# A minibinder for a Flavobacteriaceae redoxin domain-containing protein

Our target was a redoxin domain-containing protein from Flavobacteriaceae.

Target sequence: MKNLILFIALISTSAIIAQDYPKSLPEFEIWNQNNEKFSQDDVSTESYSYFVYFNPTCRHCQTAFKTLNLHVDKLKNARVKLYPVSTKGQKETLEFFKGFAPKLLDLSNIQILLEDDYKFADVFFVGSYPTAYLYDKQHKLIKVYKGEGEIMGFLDEIK

Starting binder: GLDELVADHRRRARALIAQVPGEFDQELLLANLEMRLGRFVRRMALAAQERTGDPDVELEFSEADYEQFRGILQAVAAEHREFVRRRQ

The two are predicted to dock like this:
């Protein structure tokens, strides 16, 4: 049982389902952009952490990253580490950034992550593209952002 | 089997998604559907690996497996209603 009381109550009626996302950064093992293992132990405790789960072929994801790219100066100065989590491999993910968000490649506070086989999506209960997760320095969940229109909202939560 | 169950649910979900106004939103809902189906298939392969050592062995579905899979179509139906409602 996934601790989704509203989810259980609404399954049979096809109503809108509320998700109970991981309150603490969960255990996971995926890959960085150099195809080296990356896990929760590699996530900084010196800054906020903003994970953005996305699919390079999804136009809503492309829009979200164009928006991040447009506001790169705000991201550069924020006390946050950005973790884009791509559902595709290294080559397609790099081409995505070159095409839609090239300025993000120059950020010192970004680390592109790669998954296959939906490992991250399963652990974080991802249900739609894109979905983003803001964690504090103690790796406690602050807020989840669903959809491309919400992608910049995390800046309101960073102190 | 698993392949037939996935194909049936994909077909039914795509029929609902096709009713959503606008290709942009349909593409999103199709991507969401494939992620949900992929997550389920991954879980079945993990269960097969754990129980038999072979991720390709087709396990019998438990009641929990069926409930989870039904949840996929229910999520698509909820998205369909939400996106149709937004356009009114």
């Amino acid at each position: 049982m996934k601790n989704l009381i509203l989810f259980i109550a609404l399954i049979s009626t096809s109503a809108i389902i509320a998700q109970d996302y991981p309150k603490s950064l969960p255990e996971f093992e995926i890959w960085n952009q150099n195809n080296e293992k990356f896990s929760q132990d590699d996530v900084s405790t010196e800054s906020y952490s903003y994970f953005v789960y996305f699919n390079p072929t999804c136009r809503h994801c492309q829009t979200a990253f164009k928006t991040l790219n447009l506001h790169v100066d705000k991201l550069k100065n924020a006390r946050v580490k950005l973790y884009p989590v791509s559902t595709k491999g290294q080559k397609e993910t790099l081409e995505f950034f070159k095409g839609f968000a090239p300025k993000l490649l120059d950020l010192s506070n970004i680390q592109i992550l790669l998954e296959d086989d939906y490992k991250f999506a399963d652990v974080f209960f991802v249900g739609s593209y894109p979905t983003a997760y803001l964690y504090d320095k103690q790796h406690k969940l602050i807020k989840v952002y669903k959809g491309e229109g919400e992608i910049m909202g995390f800046l309101d939560e960073i102190k | 089997g698993l392949d037939e169950l996935v194909a049936d649910h994909r077909r039914r979900a795509r029929a609902l998604i096709a009713q959503v106004p606008g290709e942009f939103d349909q593409e999103l809902l199709l991507a969401n559907l494939e992620m949900r189906l992929g997550r389920f298939v991954r879980r079945m392969a993990l269960a097969a690996q754990e129980r038999t050592g072979d991720p390709d062995v087709e396990l019998e579905f438990s009641e929990a497996d069926y409930e989870q899979f039904r949840g996929i179509l229910q999520a698509v139906a909820a998205e369909h209603r939400e996106f149709v409602r937004r356009r009114q």

Every structure here, and every gain, loss or tie, is a computational estimate rather than a measurement.

## 1. Position 28

Were the binder to change leucine 28 to phenylalanine, the predicted result would be a large loss of binding. This second-helix leucine had rested against the target's His60 and Tyr129, and the mutant could not be placed reliably. Perhaps a rigid ring was too bulky there. The starting design remained the current lead.

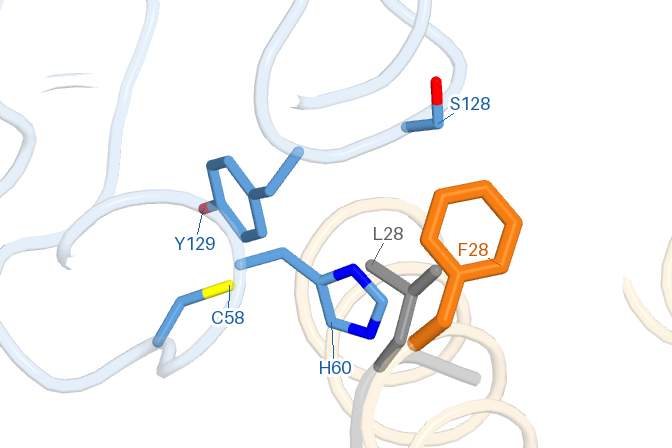
Leucine 28 to phenylalanine near His60 and Tyr129, with the old side chain gray, the new one orange and target residues blue. In every panel, a dashed line is a polar contact in that particular model; the discussion ignores those that don't recur across predictions.

## 2. Positions 31 and 45

Alanine 31 to methionine, with alanine 45 to arginine: a probable improvement against the target. Both sat in the second helix. Ala31 had reached only the target's Tyr129, while the longer, flexible methionine also met Asn55 and Cys58. Arg45 formed a salt bridge with the target's Asp117, where alanine had made no lasting contact. Either could have helped, and we carried both forward.

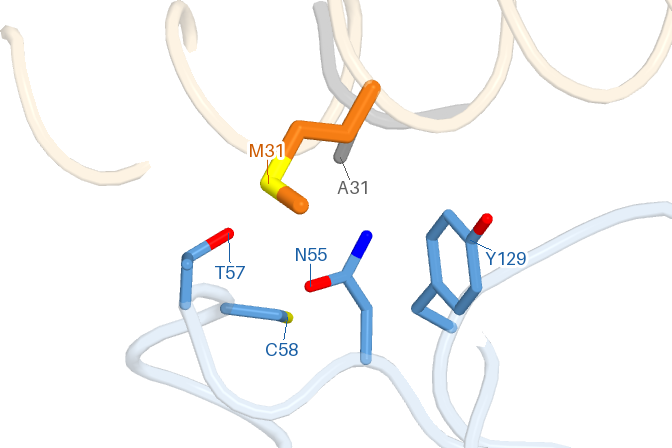
Alanine 31 to methionine, with the target's Asn55, Thr57, Cys58 and Tyr129.

## 3. Positions 28 and 43

Leucine 28 to tryptophan and arginine 43 to isoleucine sent predicted binding far below the current lead. Trp28 still lay against the target's His60, but traded packing with Tyr129 for a hydrogen bond to its backbone. Uncharged Ile43 only grazed the target's Asp122, formerly a salt-bridge partner. The binder shifted, and its Arg45 lost its bridge too. Bulk and lost charge were both plausible causes, and we kept neither replacement.

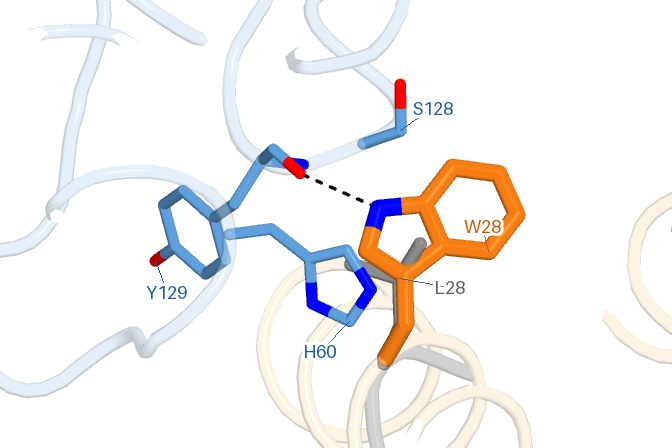
Leucine 28 to tryptophan near the target's His60, Ser128 and Tyr129, with the old binder laid onto the new pose.

## 4. Position 79

The glutamate 79 to leucine mutant showed much poorer predicted binding. No dependable pose emerged, although this third-helix glutamate had merely brushed the target's Gly127. So faint a contact did not explain the loss. Glu79 stayed.

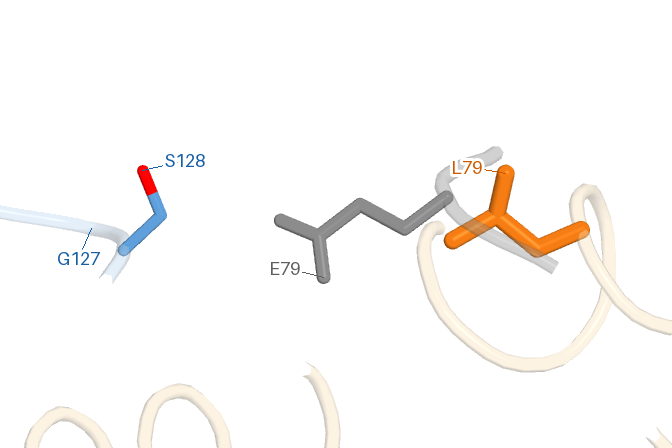
Glutamate 79 to leucine near the target's Gly127 and Ser128, with the mutant laid onto the earlier pose.

## 5. Position 35

If we changed methionine 35 to leucine, the expected result was improved binding. From the middle of the second helix, methionine had nestled against the target's Tyr118 and the loop from Val126 to Tyr129. Leucine kept all of that and added Tyr53, on a target strand. Its branched, less flexible side chain may have fitted this aromatic-lined hollow more snugly. This mutant became the current lead.

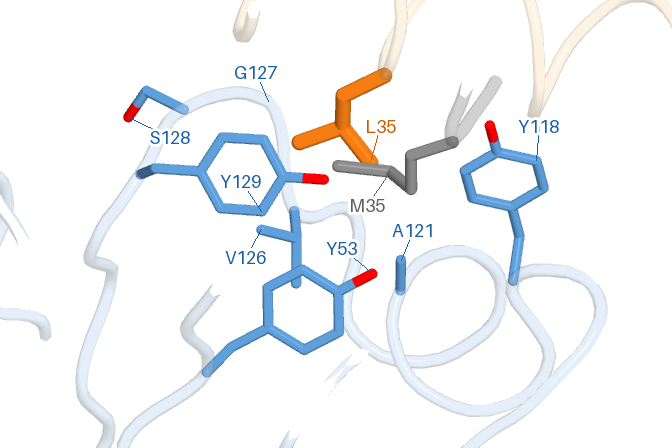
Methionine 35 to leucine among target residues including Tyr53, Tyr118, Val126 and Tyr129.

## 6. Positions 31 and 42

Methionine 31 to valine, with arginine 42 to tyrosine: probable impairment. The shorter valine no longer reached the target's Asn55. Tyr42 still covered target residues 117 to 119, but lost arginine's salt bridges to Asp117 and Asp122 and its hydrogen bond to the Asp117 backbone.

Nearby, the binder's Arg39 gave up Asp122 while gaining packing with Val126, and its Leu28 slipped off Tyr129. A neutral ring seemed a poor partner for two aspartates, though valine may have shared the blame. We dropped both.

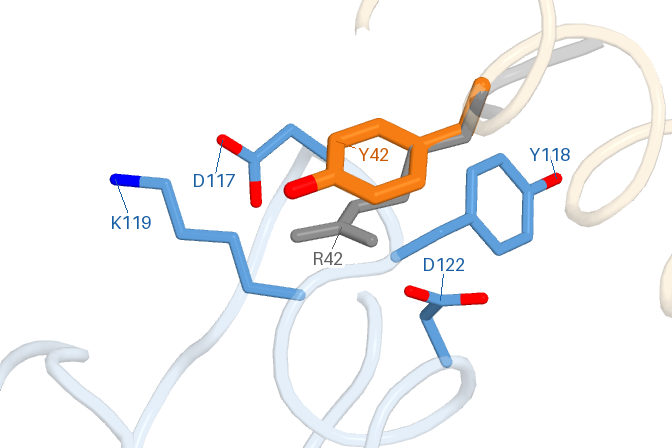
Arginine 42 to tyrosine near the target's Asp117, Tyr118, Lys119 and Asp122, with the old binder laid onto the new pose.

## 7. Position 38

With glycine 38 to proline on the binder, modelled binding fell steeply against the current lead. Glycine had only skimmed the target's Tyr118, and the mutant had no convincing placement. Proline cannot donate a backbone hydrogen bond, so it probably distorted the helix carrying the main contacts. We kept glycine.

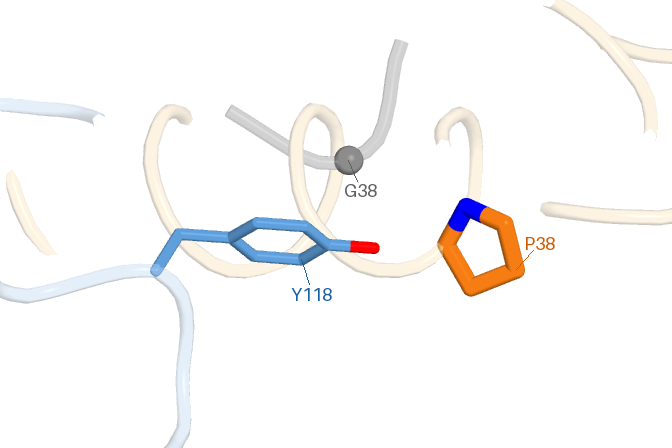
Glycine 38 to proline near the target's Tyr118, with the mutant laid onto the earlier pose.

## 8. Positions 24 and 70

The mutant combining phenylalanine 24 to aspartate and arginine 70 to leucine showed poorer predicted binding. Early in the second helix, Phe24 had leaned against the target's Arg59 and His60. Aspartate bridged to Arg59, but the binder's Glu27 lost its own bridge to that arginine, so packing was surrendered for a mere change of partner. In the third helix, Leu70 met the target's Leu10, where arginine had held nothing steadily. We could not separate the effects, and retained neither replacement.

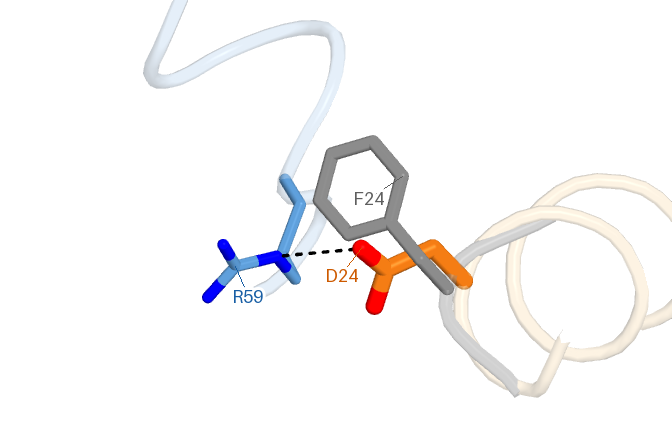
Phenylalanine 24 to aspartate beside the target's Arg59, with the old binder laid onto the new pose.

## 9. Positions 27 and 32

Were we to change glutamate 27 to alanine and asparagine 32 to leucine, we would expect a loss of binding. Glu27 had paired with the target's Arg59, while Asn32 had touched Ser128 and hydrogen-bonded to the Tyr129 backbone. Neither nonpolar side chain could supply those bonds. The binder adopted a different pose, with Ala27 just grazing the target's Ser12 and Leu32 lacking a stable partner. These polar links may have helped position the helix, and the current lead stood.

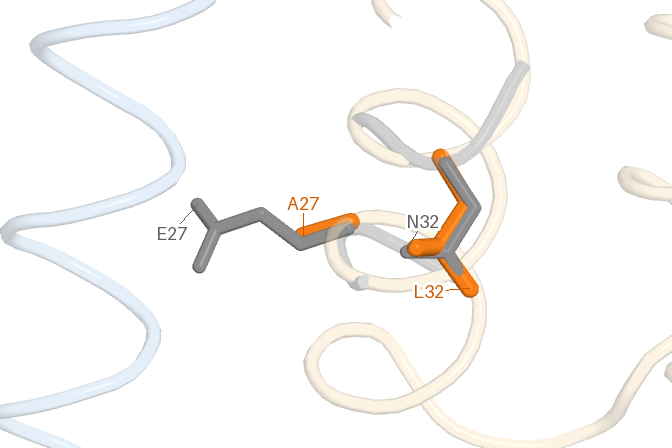
Asparagine 32 to leucine and glutamate 27 to alanine, with the old binder laid onto the new pose and no target residue close enough to draw.

## 10. Position 80

Histidine 80 to asparagine: probably a wash. Neither side chain made lasting contact with the target from this third-helix position, which fitted the tie. We stayed with histidine.

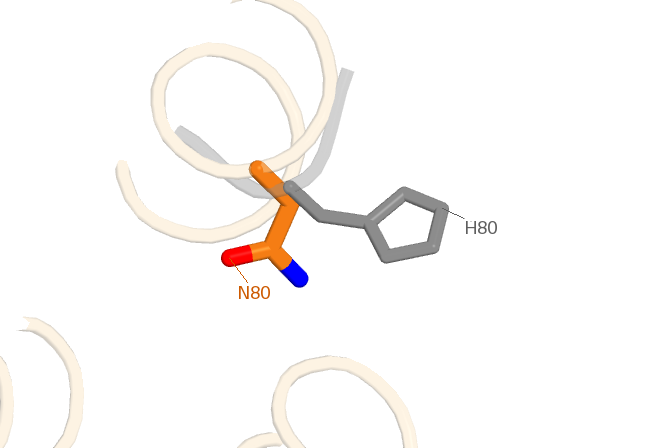
Histidine 80 to asparagine, with no target residue close enough to draw.

## 11. Position 34

Glutamate 34 to aspartate brought predicted binding down from the current lead. Both acids only brushed the target's Tyr118, yet the pose shifted. The contacts offered little explanation, although aspartate's weaker preference for helices may have mattered. Glu34 remained.

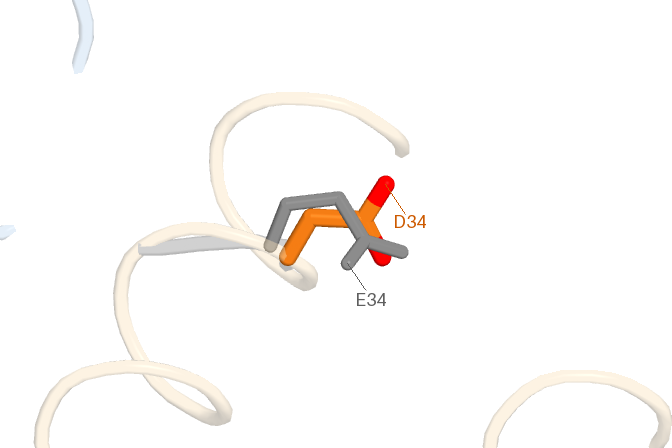
Glutamate 34 to aspartate, with the old binder laid onto the new pose and no target residue close enough to draw.

## 12. Position 69

The phenylalanine 69 to leucine mutant showed better predicted binding. Neither version of this third-helix residue engaged the target steadily, so the contacts did not account for the gain. The smaller side chain might have let the binder's own helices settle differently. We took this mutant as the current lead.

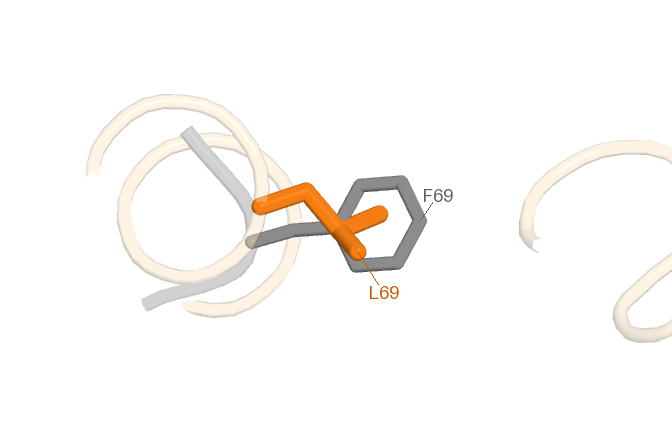
Phenylalanine 69 to leucine, with no target residue close enough to draw.

## 13. Position 79

If the binder changed glutamate 79 to asparagine, the computed result was a large loss of binding. Glutamate had by now been lightly touching the target's Ser128, whereas asparagine held no steady contact. Elsewhere, the binder's Asp25 lost a hydrogen bond to the target's His60, and its Arg42 lost the bridge to Asp117. Polarity alone seemed insufficient here, and we kept glutamate.

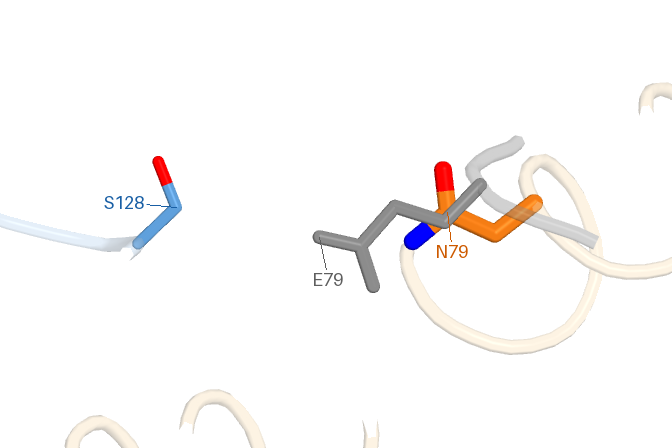
Glutamate 79 to asparagine near the target's Ser128.

## 14. Position 79

Glutamate 79 to isoleucine: probable severe impairment. The faint touch on the target's Ser128 vanished, while the binder's Arg39 gained packing with Val126, hardly an explanation. Leucine, asparagine and isoleucine all removed a negative charge, so that charge may have mattered indirectly, perhaps within the binder itself. Glu79 stayed again.

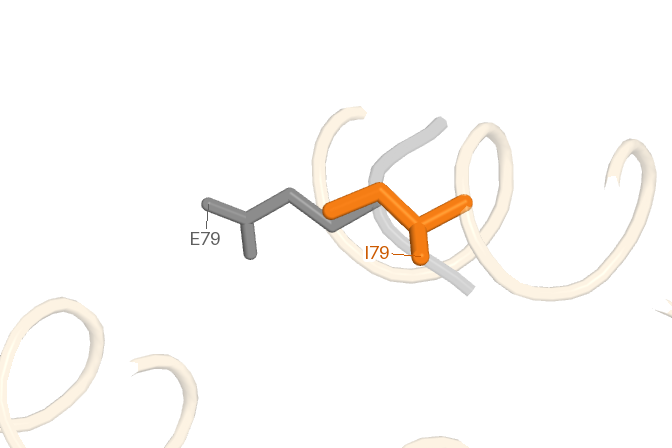
Glutamate 79 to isoleucine, with the old binder laid onto the new pose and no target residue close enough to draw.

## 15. Positions 34 and 42

Glutamate 34 to lysine and arginine 42 to glutamine left modelled binding far beneath the current lead, with no trustworthy pose. Lysine reversed a charge at the fringe of the target's Tyr118, and neutral glutamine could not form salt bridges with Asp117 and Asp122. This echoed the Tyr42 mutant, but position 42 had changed alone in neither case. We discarded the pair.

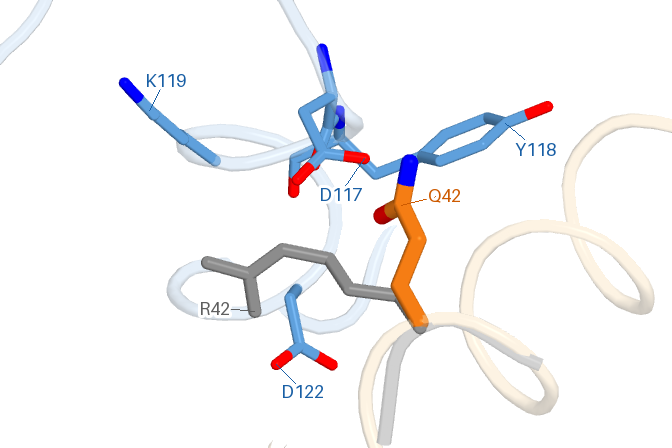
Arginine 42 to glutamine near the target's Asp117, Tyr118, Lys119 and Asp122, with the mutant laid onto the earlier pose.

## 16. Positions 28 and 32

The mutant with leucine 28 to glutamate and asparagine 32 to glutamine showed much poorer predicted binding. Glu28 hydrogen-bonded to the target's His60 but let go of Tyr129. The longer Gln32 kept the target's Ser128 but lost the bond to the Tyr129 backbone.

The pose shifted, and the binder's Asp25, Met31 and Arg39 lost links to His60, Asn55 and Tyr118, respectively, while its Gln74 met the target's Phe7. Loosening the hold on Tyr129 from two positions plausibly unseated the helix. We kept neither replacement.

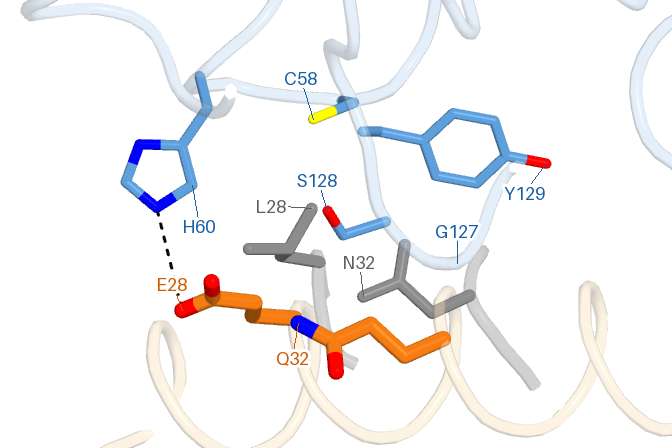
Leucine 28 to glutamate and asparagine 32 to glutamine near target residues including His60, Ser128 and Tyr129.

## What this target wants

The best design was mutant 12, carrying Met31, Leu35, Arg45 and Leu69. Its predicted binding was far better than the starting design's, and its interface was modelled with confidence.

Final binder: GLDELVADHRRRARALIAQVPGEFDQELLLMNLELRLGRFVRRMRLAAQERTGDPDVELEFSEADYEQLRGILQAVAAEHREFVRRRQ

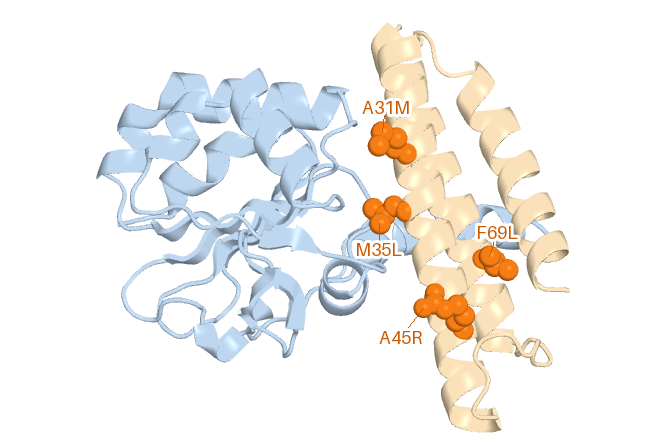
The final complex, with the target pale blue, the binder pale orange and side chains that differ from the start as orange spheres.

The predictions favored an unbroken second helix with a nonpolar center. That meant the binder's Leu28 against the target's His60 and Tyr129, Met31 reaching Asn55 and Cys58, and Leu35 among Tyr53, Tyr118 and the 126 to 129 loop. The binder's Asn32 and Arg36 hydrogen-bonded to that loop's backbone.

At one end, they favored the binder's Phe24, Asp25 and Glu27 facing the target's Arg59 and His60. At the other, they favored arginines at binder positions 39, 42 and 43 facing the acidic patch of Asp117 and Asp122. Arg45's bridge was not among the final contacts, so its value remained uncertain.

They disfavored proline at binder position 38, shortening Glu34, and mutants that put rings or charge at 28, altered Asn32 or removed the interface arginines, though several of those changes were tried only in pairs. Beyond the main interface, they preferred leucine at 69 and glutamate at 79, for reasons the contacts did not reveal.